Side-chain recognition on the strands of a DUF2147 domain

The target is a DUF2147 domain-containing protein from the bacterial family Weeksellaceae. Its sequence, which may represent one domain of the protein, is: MKKFLWILILACNFAWAQMPDISNVWLNNSKPYIGTIGDRGQELKLKVNISEQNKKNDQEYFISGYSLVDENYAKFEGKVTITKYRDAKRKGVVFGEYELAEEAKGKHSGIFKGRFVYTFRWNKKTEKIEGQYIELIGDWKSYDGSLDFKTRLKNQ

The site lies mostly on β-strands. It offers nonpolar and aromatic surface at Ile50, Phe62, Tyr66, Leu68 and Tyr73, along with polar groups at Lys47, Asn49, Ser51, Glu52, Ser64, Lys75 and Glu77. Nothing here comes from experiment: the structures and the effects on binding are all computational predictions.

The binder is a helical miniprotein of 71 residues that meets the site with its first two helices. It starts as: MSVFEMYREVNRIADLLPGRVSIDTLELYNDKLVKLYYAYRDAARAGDEAGKRRTLRELAKLRAEIRRAAQ

The two are predicted to dock like this:
């Protein structure tokens, strides 16, 4: 009797666990994420130009854009996947993973892969989100396997 | 044309820019192409067939501009 009720409640909760479409968050107000690649701290810019929630998986986002290291411009396509989120009345924290594949154009093409955190605050007076912070931490590995660099990027 | 086909067409047009163009030029044209992608997507979601056609006309103009810049 009580065990059947628990099963039904759990199933209903899964049906209601829809993630809102936050694809605009990944666009970062049309500004690049800026950070570093490699041990020398060489500047890395990564701009997301297109961001679309997957209609069949509301935790997954298709993204595309470009990366820039000095004069090395590379287009990429990939995914952002939300794996966990916490929501307090005044704060939100979203965790997940990203994997961004650059267009293959020789020795210096590869894959950005890592984890992200997205935090924000809710302003009850203005009913607006404030203090948005996004950090991406991971690596870039060349397709031929010869290069493996640590990466760290933040929104501006 | 589907929204996915528009994405592919925008990406193909961006590929017309050769590697010798400046980074500023690449960023300028990518920004313009992305704006047309979203204009098309928004028109498609709204059932706005006139908006879709208008966006495709603007894309054709931008493609011609990019081809001239790539010469």
């Amino acid at each position: 009797m009580k065990k059947f009720l628990w099963i039904l409640i759990l199933a209903c909760n899964f049906a209601w666990a829809q993630m809102p479409d936050i694809s605009n968050v990944w666009l970062n107000n049309s500004k690049p994420y800026i950070g570093t690649i490699g041990d020398r701290g060489q500047e890395l810019k990564l701009k997301v130009n297109i961001s679309e929630q997957n209609k069949k998986n509301d935790q997954e986002y298709f993204i595309s854009g470009y990366s820039l290291v000095d004069e090395n411009y590379a287009k990429f396509e990939g995914k952002v996947t939300i794996t966990k989120y916490r929501d307090a009345k005044r704060k939100g924290v979203v965790f997940g993973e990203y994997e961004l594949a650059e267009e293959a154009k020789g020795k210096h093409s590869g894959i950005f892969k890592g984890r992200f955190v997205y935090t924000f605050r809710w302003n009850k007076k203005t009913e607006k989100i404030e203090g948005q912070y996004i950090e991406l931490i991971g690596d870039w590995k060349s397709y031929d396997g010869s290069l493996d660099f640590k990466t760290r990027l933040k929104n501006q | 044309m589907s929204v996915f086909e528009m994405y592919r067409e925008v990406n193909r047009i961006a590929d017309l820019l050769p590697g010798r163009v400046s980074i500023d030029t690449l960023e300028l044209y990518n920004d313009k192409l992305v704006k047309l992608y979203y204009a098309y997507r928004d028109a498609a979601r709204a059932g706005d067939e006139a908006g879709k056609r208008r966006t495709l006309r603007e894309l054709a103009k931008l493609r011609a501009e990019i081809r001239r810049a790539a010469q």

Each mutant is made from the best design so far, the incumbent, and is judged against it.

With Y38R in place, the target is predicted to be engaged far less well than by the starting design. Binder Tyr38, on the second helix, lies against target Ile50 and hydrogen-bonds to the backbone of Ser51. Arginine can donate hydrogen bonds too, but it replaces a rigid ring with a flexible, charged chain that probably covers Ile50 poorly. No reliable bound arrangement emerges.

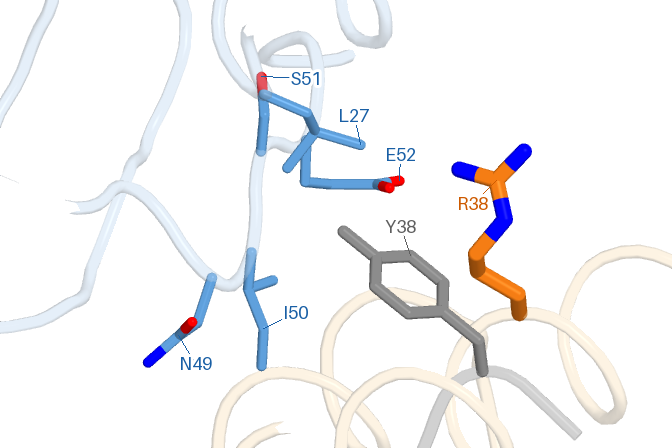
Y38R near target Ile50, Ser51 and Glu52, with the old side chain in gray, the new one in orange and target residues in blue. Dashes in these pictures mark polar contacts in a single prediction; the text goes by what most predictions agree on, which may be fewer bonds.

The Y38Q mutation severely compromises predicted affinity, and again the binder's placement is uncertain. Glutamine is neutral, so the trouble at this position seems to go beyond charge. What both replacements lack is a broad ring with a polar group at its tip.

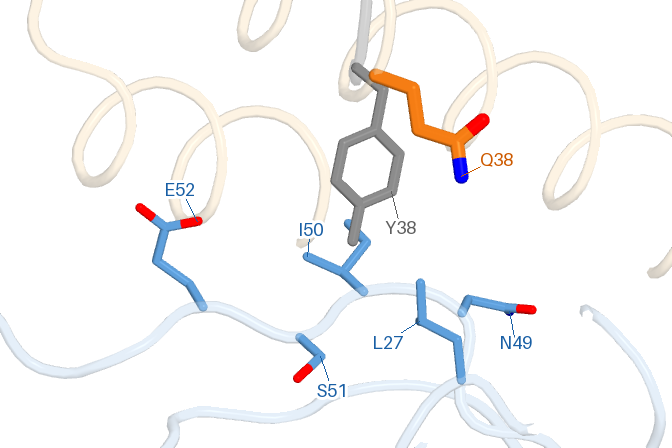
Y38Q near target Asn49, Ile50 and Ser51.

The short version for N11Q: better predicted binding. Binder Asn11, on the first helix, already hydrogen-bonds to target Lys75. Glutamine keeps that bond and adds another involving the backbone, while binder Tyr7 gains one to target Ser64. The extra methylene may let the amide reach its partner with the helix more comfortably seated. This mutant becomes the incumbent.

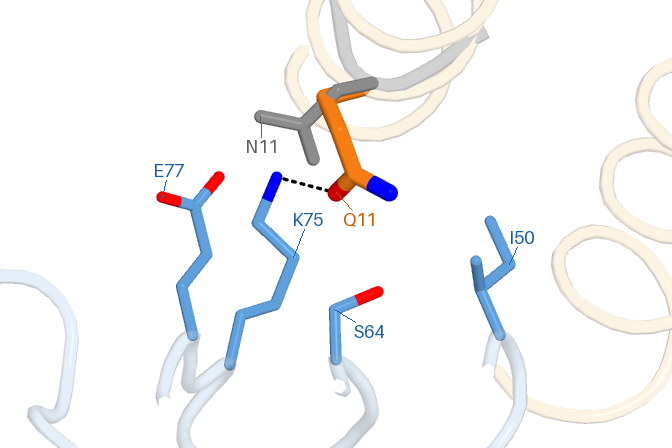
N11Q with target Ser64, Lys75 and Glu77.

Given K61R, the mutant is expected to roughly equal the incumbent in binding. Position 61 is on the binder's third helix, where neither lysine nor arginine makes a lasting contact with the target. The swap keeps the charge and is not carried forward.

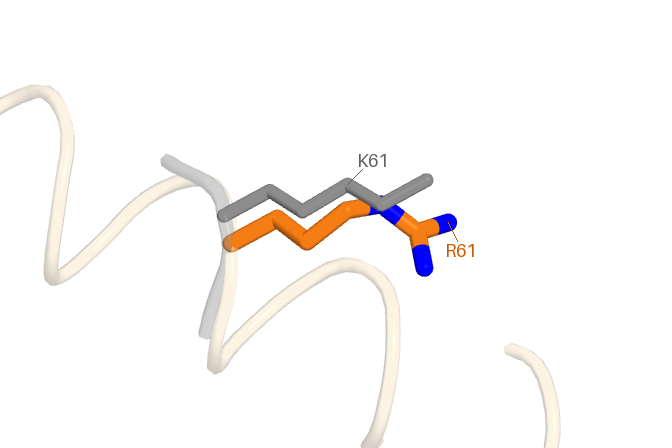
K61R, with no target residue near enough to be drawn.

With Y38H and R45Y in place, the modelled engagement is far worse than the incumbent's. Both positions are on the second helix. Histidine offers a smaller, more polar ring to target Ile50, and tyrosine cannot form the salt bridge that binder Arg45 makes to target Glu52 in the starting design. The complex has no dependable geometry, and either swap could be responsible.

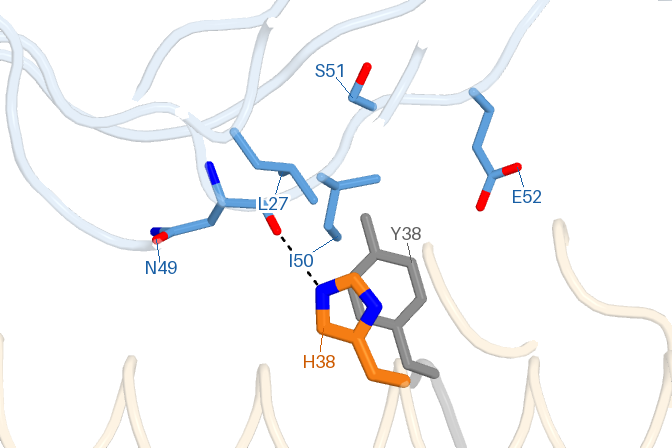
Y38H near target Ile50, Ser51 and Glu52.

The paired E27M and R41Y mutations boost predicted affinity. On the second helix, binder Glu27 touches and hydrogen-bonds to target Tyr66. Methionine gives up the bond but lies against both Tyr66 and Leu68, a patch that plausibly suits a flexible nonpolar chain better than a carboxylate. Binder Tyr41 only grazes target Glu52, where Arg41 formed a salt bridge.

The neighbors adjust as well. Binder Pro18 meets target Tyr73, binder Ile23 moves from Tyr73 to Glu71, and binder Asn30 switches its hydrogen bond from Tyr73 to Asn49. Binder Gln11 loses a hydrogen bond to target Lys75. Neither swap can be credited alone, and both pass into the new incumbent.

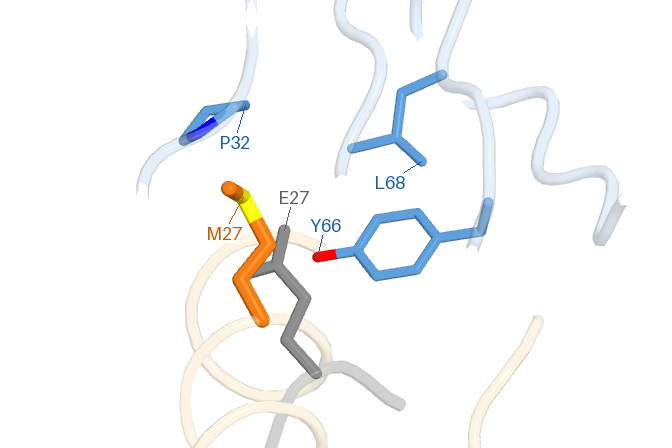
E27M with target Tyr66 and Leu68.

The short version for L26M with D31F: binding is expected to be much worse. On the second helix, binder Leu26 rests on target Tyr66 and Tyr73, and binder Asp31 forms a salt bridge with target Lys47. Methionine stays nonpolar but changes shape, while phenylalanine removes the lysine's charged partner and adds bulk. The lost ion pair is a reasonable suspect, but with two swaps and no trustworthy structure the cause stays open.

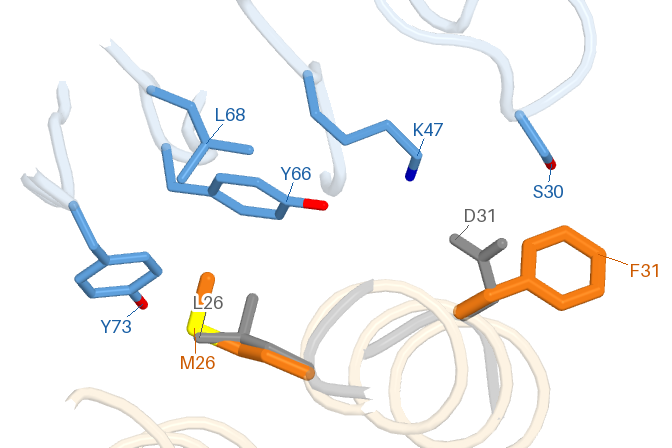
L26M and D31F laid onto the earlier design's pose, near target Lys47, Tyr66 and Tyr73.

Given Y41L, the mutant is expected to bind about as well as the incumbent. Leucine, like tyrosine, merely brushes target Glu52, which suggests that the earlier gain does not depend on a ring at binder position 41. Tyr41 stays.

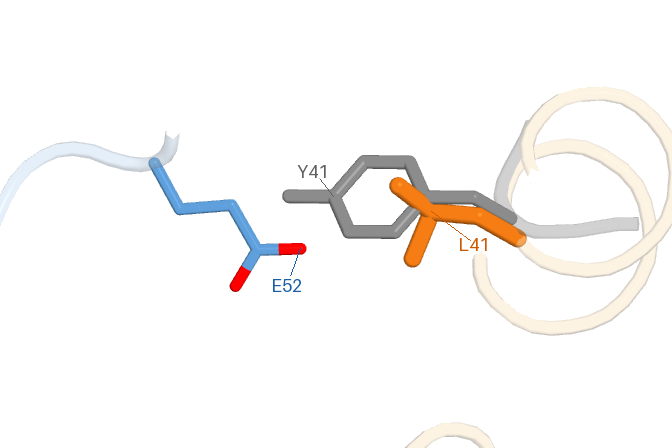
Y41L beside target Glu52.

With L26F in place, the target is predicted to be engaged less well than by the incumbent. Phenylalanine still touches target Tyr66 and Tyr73, but binder Met27 loses its contact with target Leu68. An aromatic ring might seem a natural partner for tyrosines, yet here its bulk appears to disturb the packing next door.

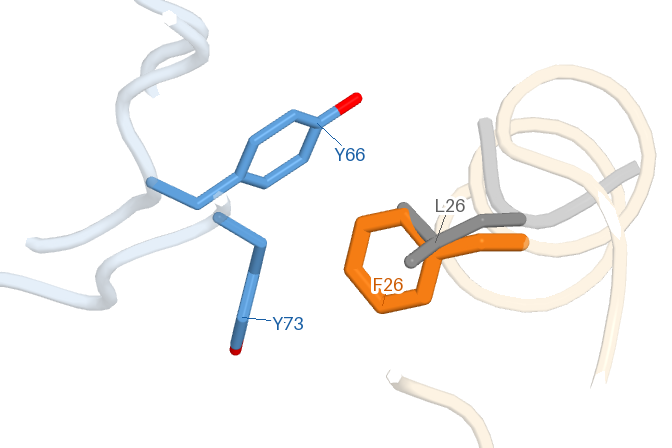
L26F with target Tyr66 and Tyr73.

The I23F mutation also compromises computed affinity. At binder position 23, early in the second helix, phenylalanine keeps the contacts that isoleucine makes with target Leu68 and Glu71. Once more binder Met27 parts from Leu68, suggesting that these neighbors share a limited space.

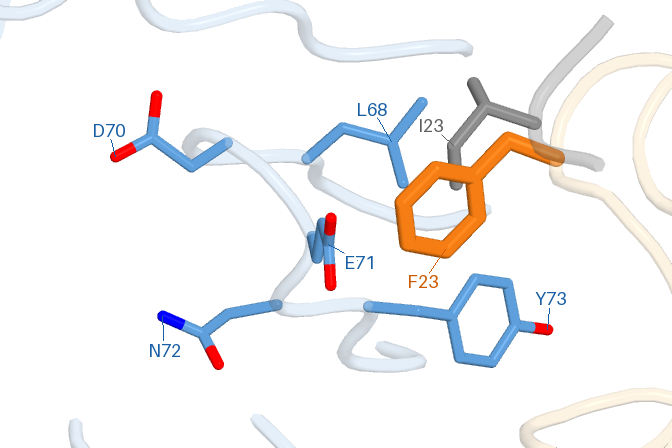
I23F with target Leu68, Glu71 and Tyr73.

The short version for Y37F: binding is predicted to be far weaker. Binder Tyr37, on the second helix, sets its ring against target Ile50 and hydrogen-bonds to Glu52. Phenylalanine lacks only the hydroxyl, yet the binder can no longer be placed with confidence. The hydrogen bond is probably important, perhaps the more so now that binder position 41 has no salt bridge to the same glutamate.

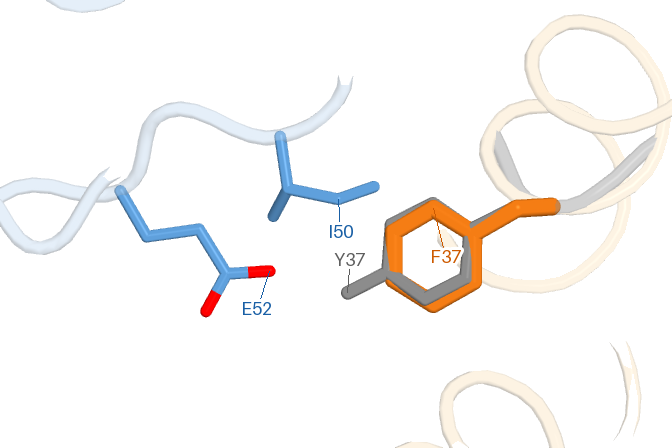
Y37F laid onto the earlier design's pose, beside target Ile50 and Glu52.

Given Y7R and D15Q, both on the first helix, the mutant is expected to fall far short of the incumbent. Binder Tyr7 lies against target Ile50, Phe62 and Ser64 and hydrogen-bonds to Ser64 and Glu77. Arginine keeps only Ile50 and pairs instead with target Glu52. Binder Gln15 loses the salt bridge from Asp15 to target Lys75, and just skims Tyr73, Lys75 and Glu103. The binder shifts on the target, and the new ion pair apparently cannot repay the combined losses.

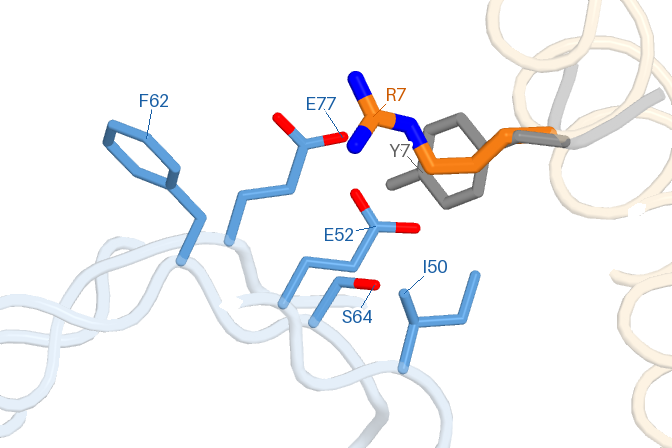
Y7R with target Ile50, Glu52, Phe62, Ser64 and Glu77.

With Y7W and Y38K in place, predicted engagement is far poorer than the incumbent's. Binder Trp7 retains only the contact with target Ile50, so a larger ring does not reproduce the tyrosine's interactions. Binder Lys38 hydrogen-bonds to the backbone of target Asn49, giving up the contacts of Tyr38 with target Leu27, Ile50 and Ser51. Binder Tyr37 also loses its bond to target Glu52. The damage cannot be divided between the swaps.

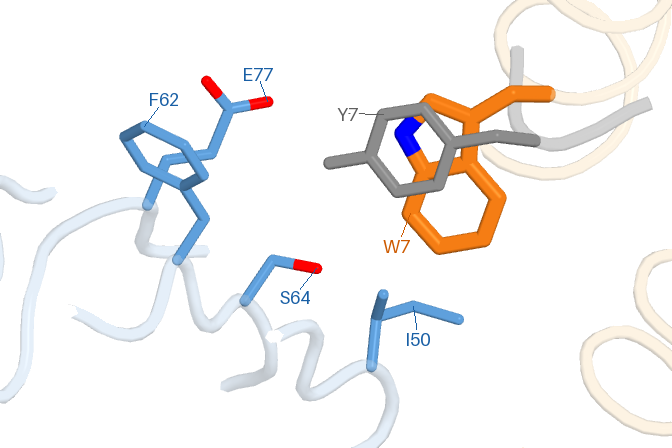
Y7W with target Ile50, Phe62, Ser64 and Glu77.

The N30V mutation largely spares predicted affinity. Binder Asn30, midway along the second helix, touches target Tyr66 and hydrogen-bonds to Asn49. Valine keeps only the Tyr66 contact, so the bond may be worth little, or nonpolar packing may make up for it. The incumbent is unchanged.

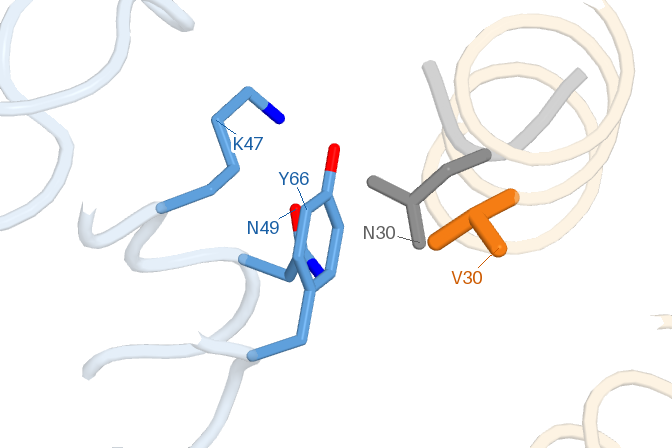
N30V with target Lys47, Asn49 and Tyr66.

The short version for N30R: much poorer computed binding. No convincing complex forms to replace the contacts of binder Asn30, so the explanation is tentative. Arginine may be too long for a space that accepts asparagine and valine, and it would bring positive charge near target Lys47.

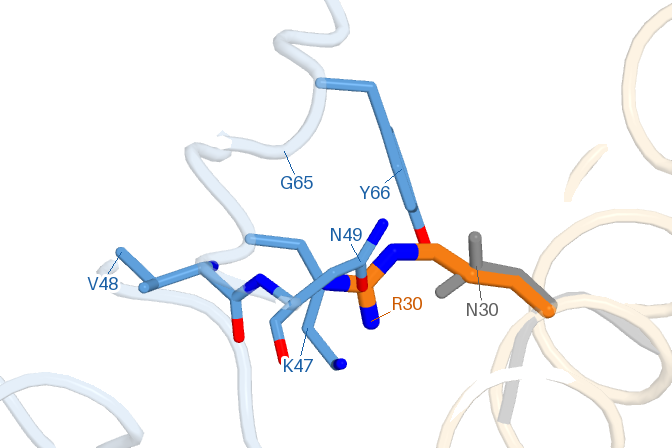
N30R laid onto the earlier design's pose, near target Lys47, Asn49 and Tyr66.

Given N30H, the mutant is expected to surpass the incumbent. Histidine preserves the hydrogen bond to target Asn49 and the contact with Tyr66, and it both touches and hydrogen-bonds to Tyr73. Binder Gln11 also regains its bond to target Lys75. A compact ring with polar nitrogens seems well suited to a spot bordered by an amide and tyrosines. This mutant becomes the incumbent.

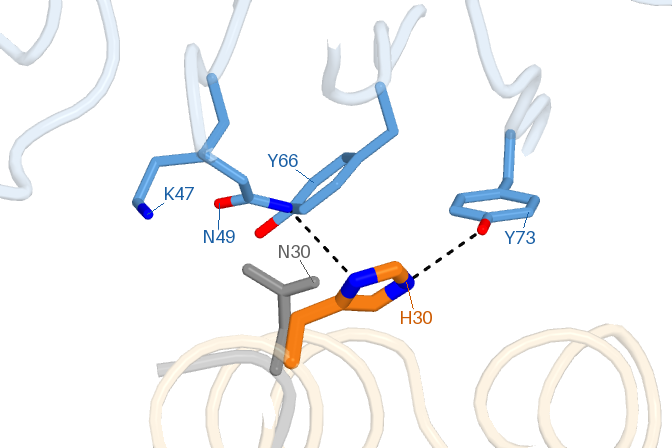
N30H with target Asn49, Tyr66 and Tyr73.

With L26F in place, now alongside binder His30, the target is predicted to be engaged far less well than by the incumbent. The swap that was plainly unfavorable before now leaves no credible bound structure. Binder Leu26 and His30 both lean on target Tyr66 and Tyr73, so the histidine may leave even less room for phenylalanine.

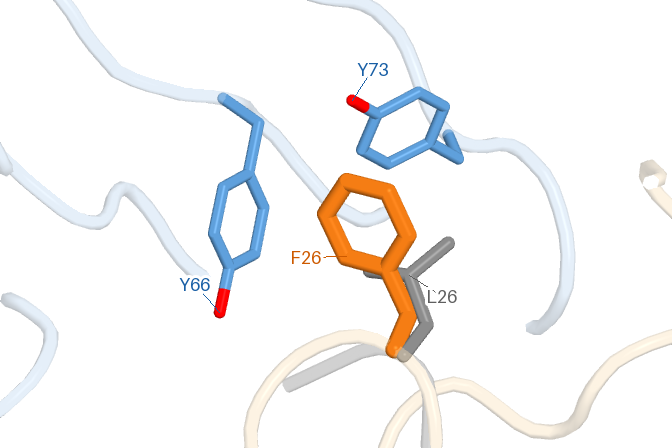
L26F laid onto the earlier design's pose, beside target Tyr66 and Tyr73.

The best design overall carries N11Q, E27M, N30H and R41Y. It is predicted to bind far better than the start, with a confidently modelled interface. Its sequence is: MSVFEMYREVQRIADLLPGRVSIDTLMLYHDKLVKLYYAYYDAARAGDEAGKRRTLRELAKLRAEIRRAAQ

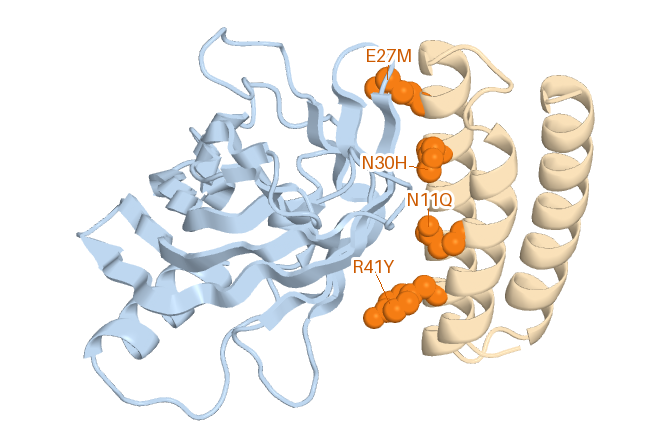
The whole final complex, with the target in pale blue, the binder in pale orange and the side chains that differ from the start as orange spheres.

The predictions favor tyrosines at binder positions 7, 37 and 38, each laying a ring against target Ile50 while hydrogen-bonding nearby: Tyr7 to Ser64 and Glu77, Tyr37 to Glu52, and Tyr38 to the Ser51 backbone. Every mutant that replaces one of them fares far worse, although position 7 is changed only alongside other swaps. Over target Tyr66, Leu68 and Tyr73, the favored binder residues are nonpolar and nonaromatic, namely Ile23, Leu26 and Met27, with the small polar ring of His30 linking target Asn49 to Tyr73.

Around these, the preferred design offers binder Gln11 and Asp15 to target Lys75, binder Asp31 to target Lys47, and binder Arg8 to target Glu77, though only the glutamine is tested on its own. Binder positions 41 and 61 accept the alternatives tried. The predictions argue against phenylalanine at binder position 23 or 26, arginine at 30, removal of the hydroxyl at 37, and flexible polar or charged chains at 38.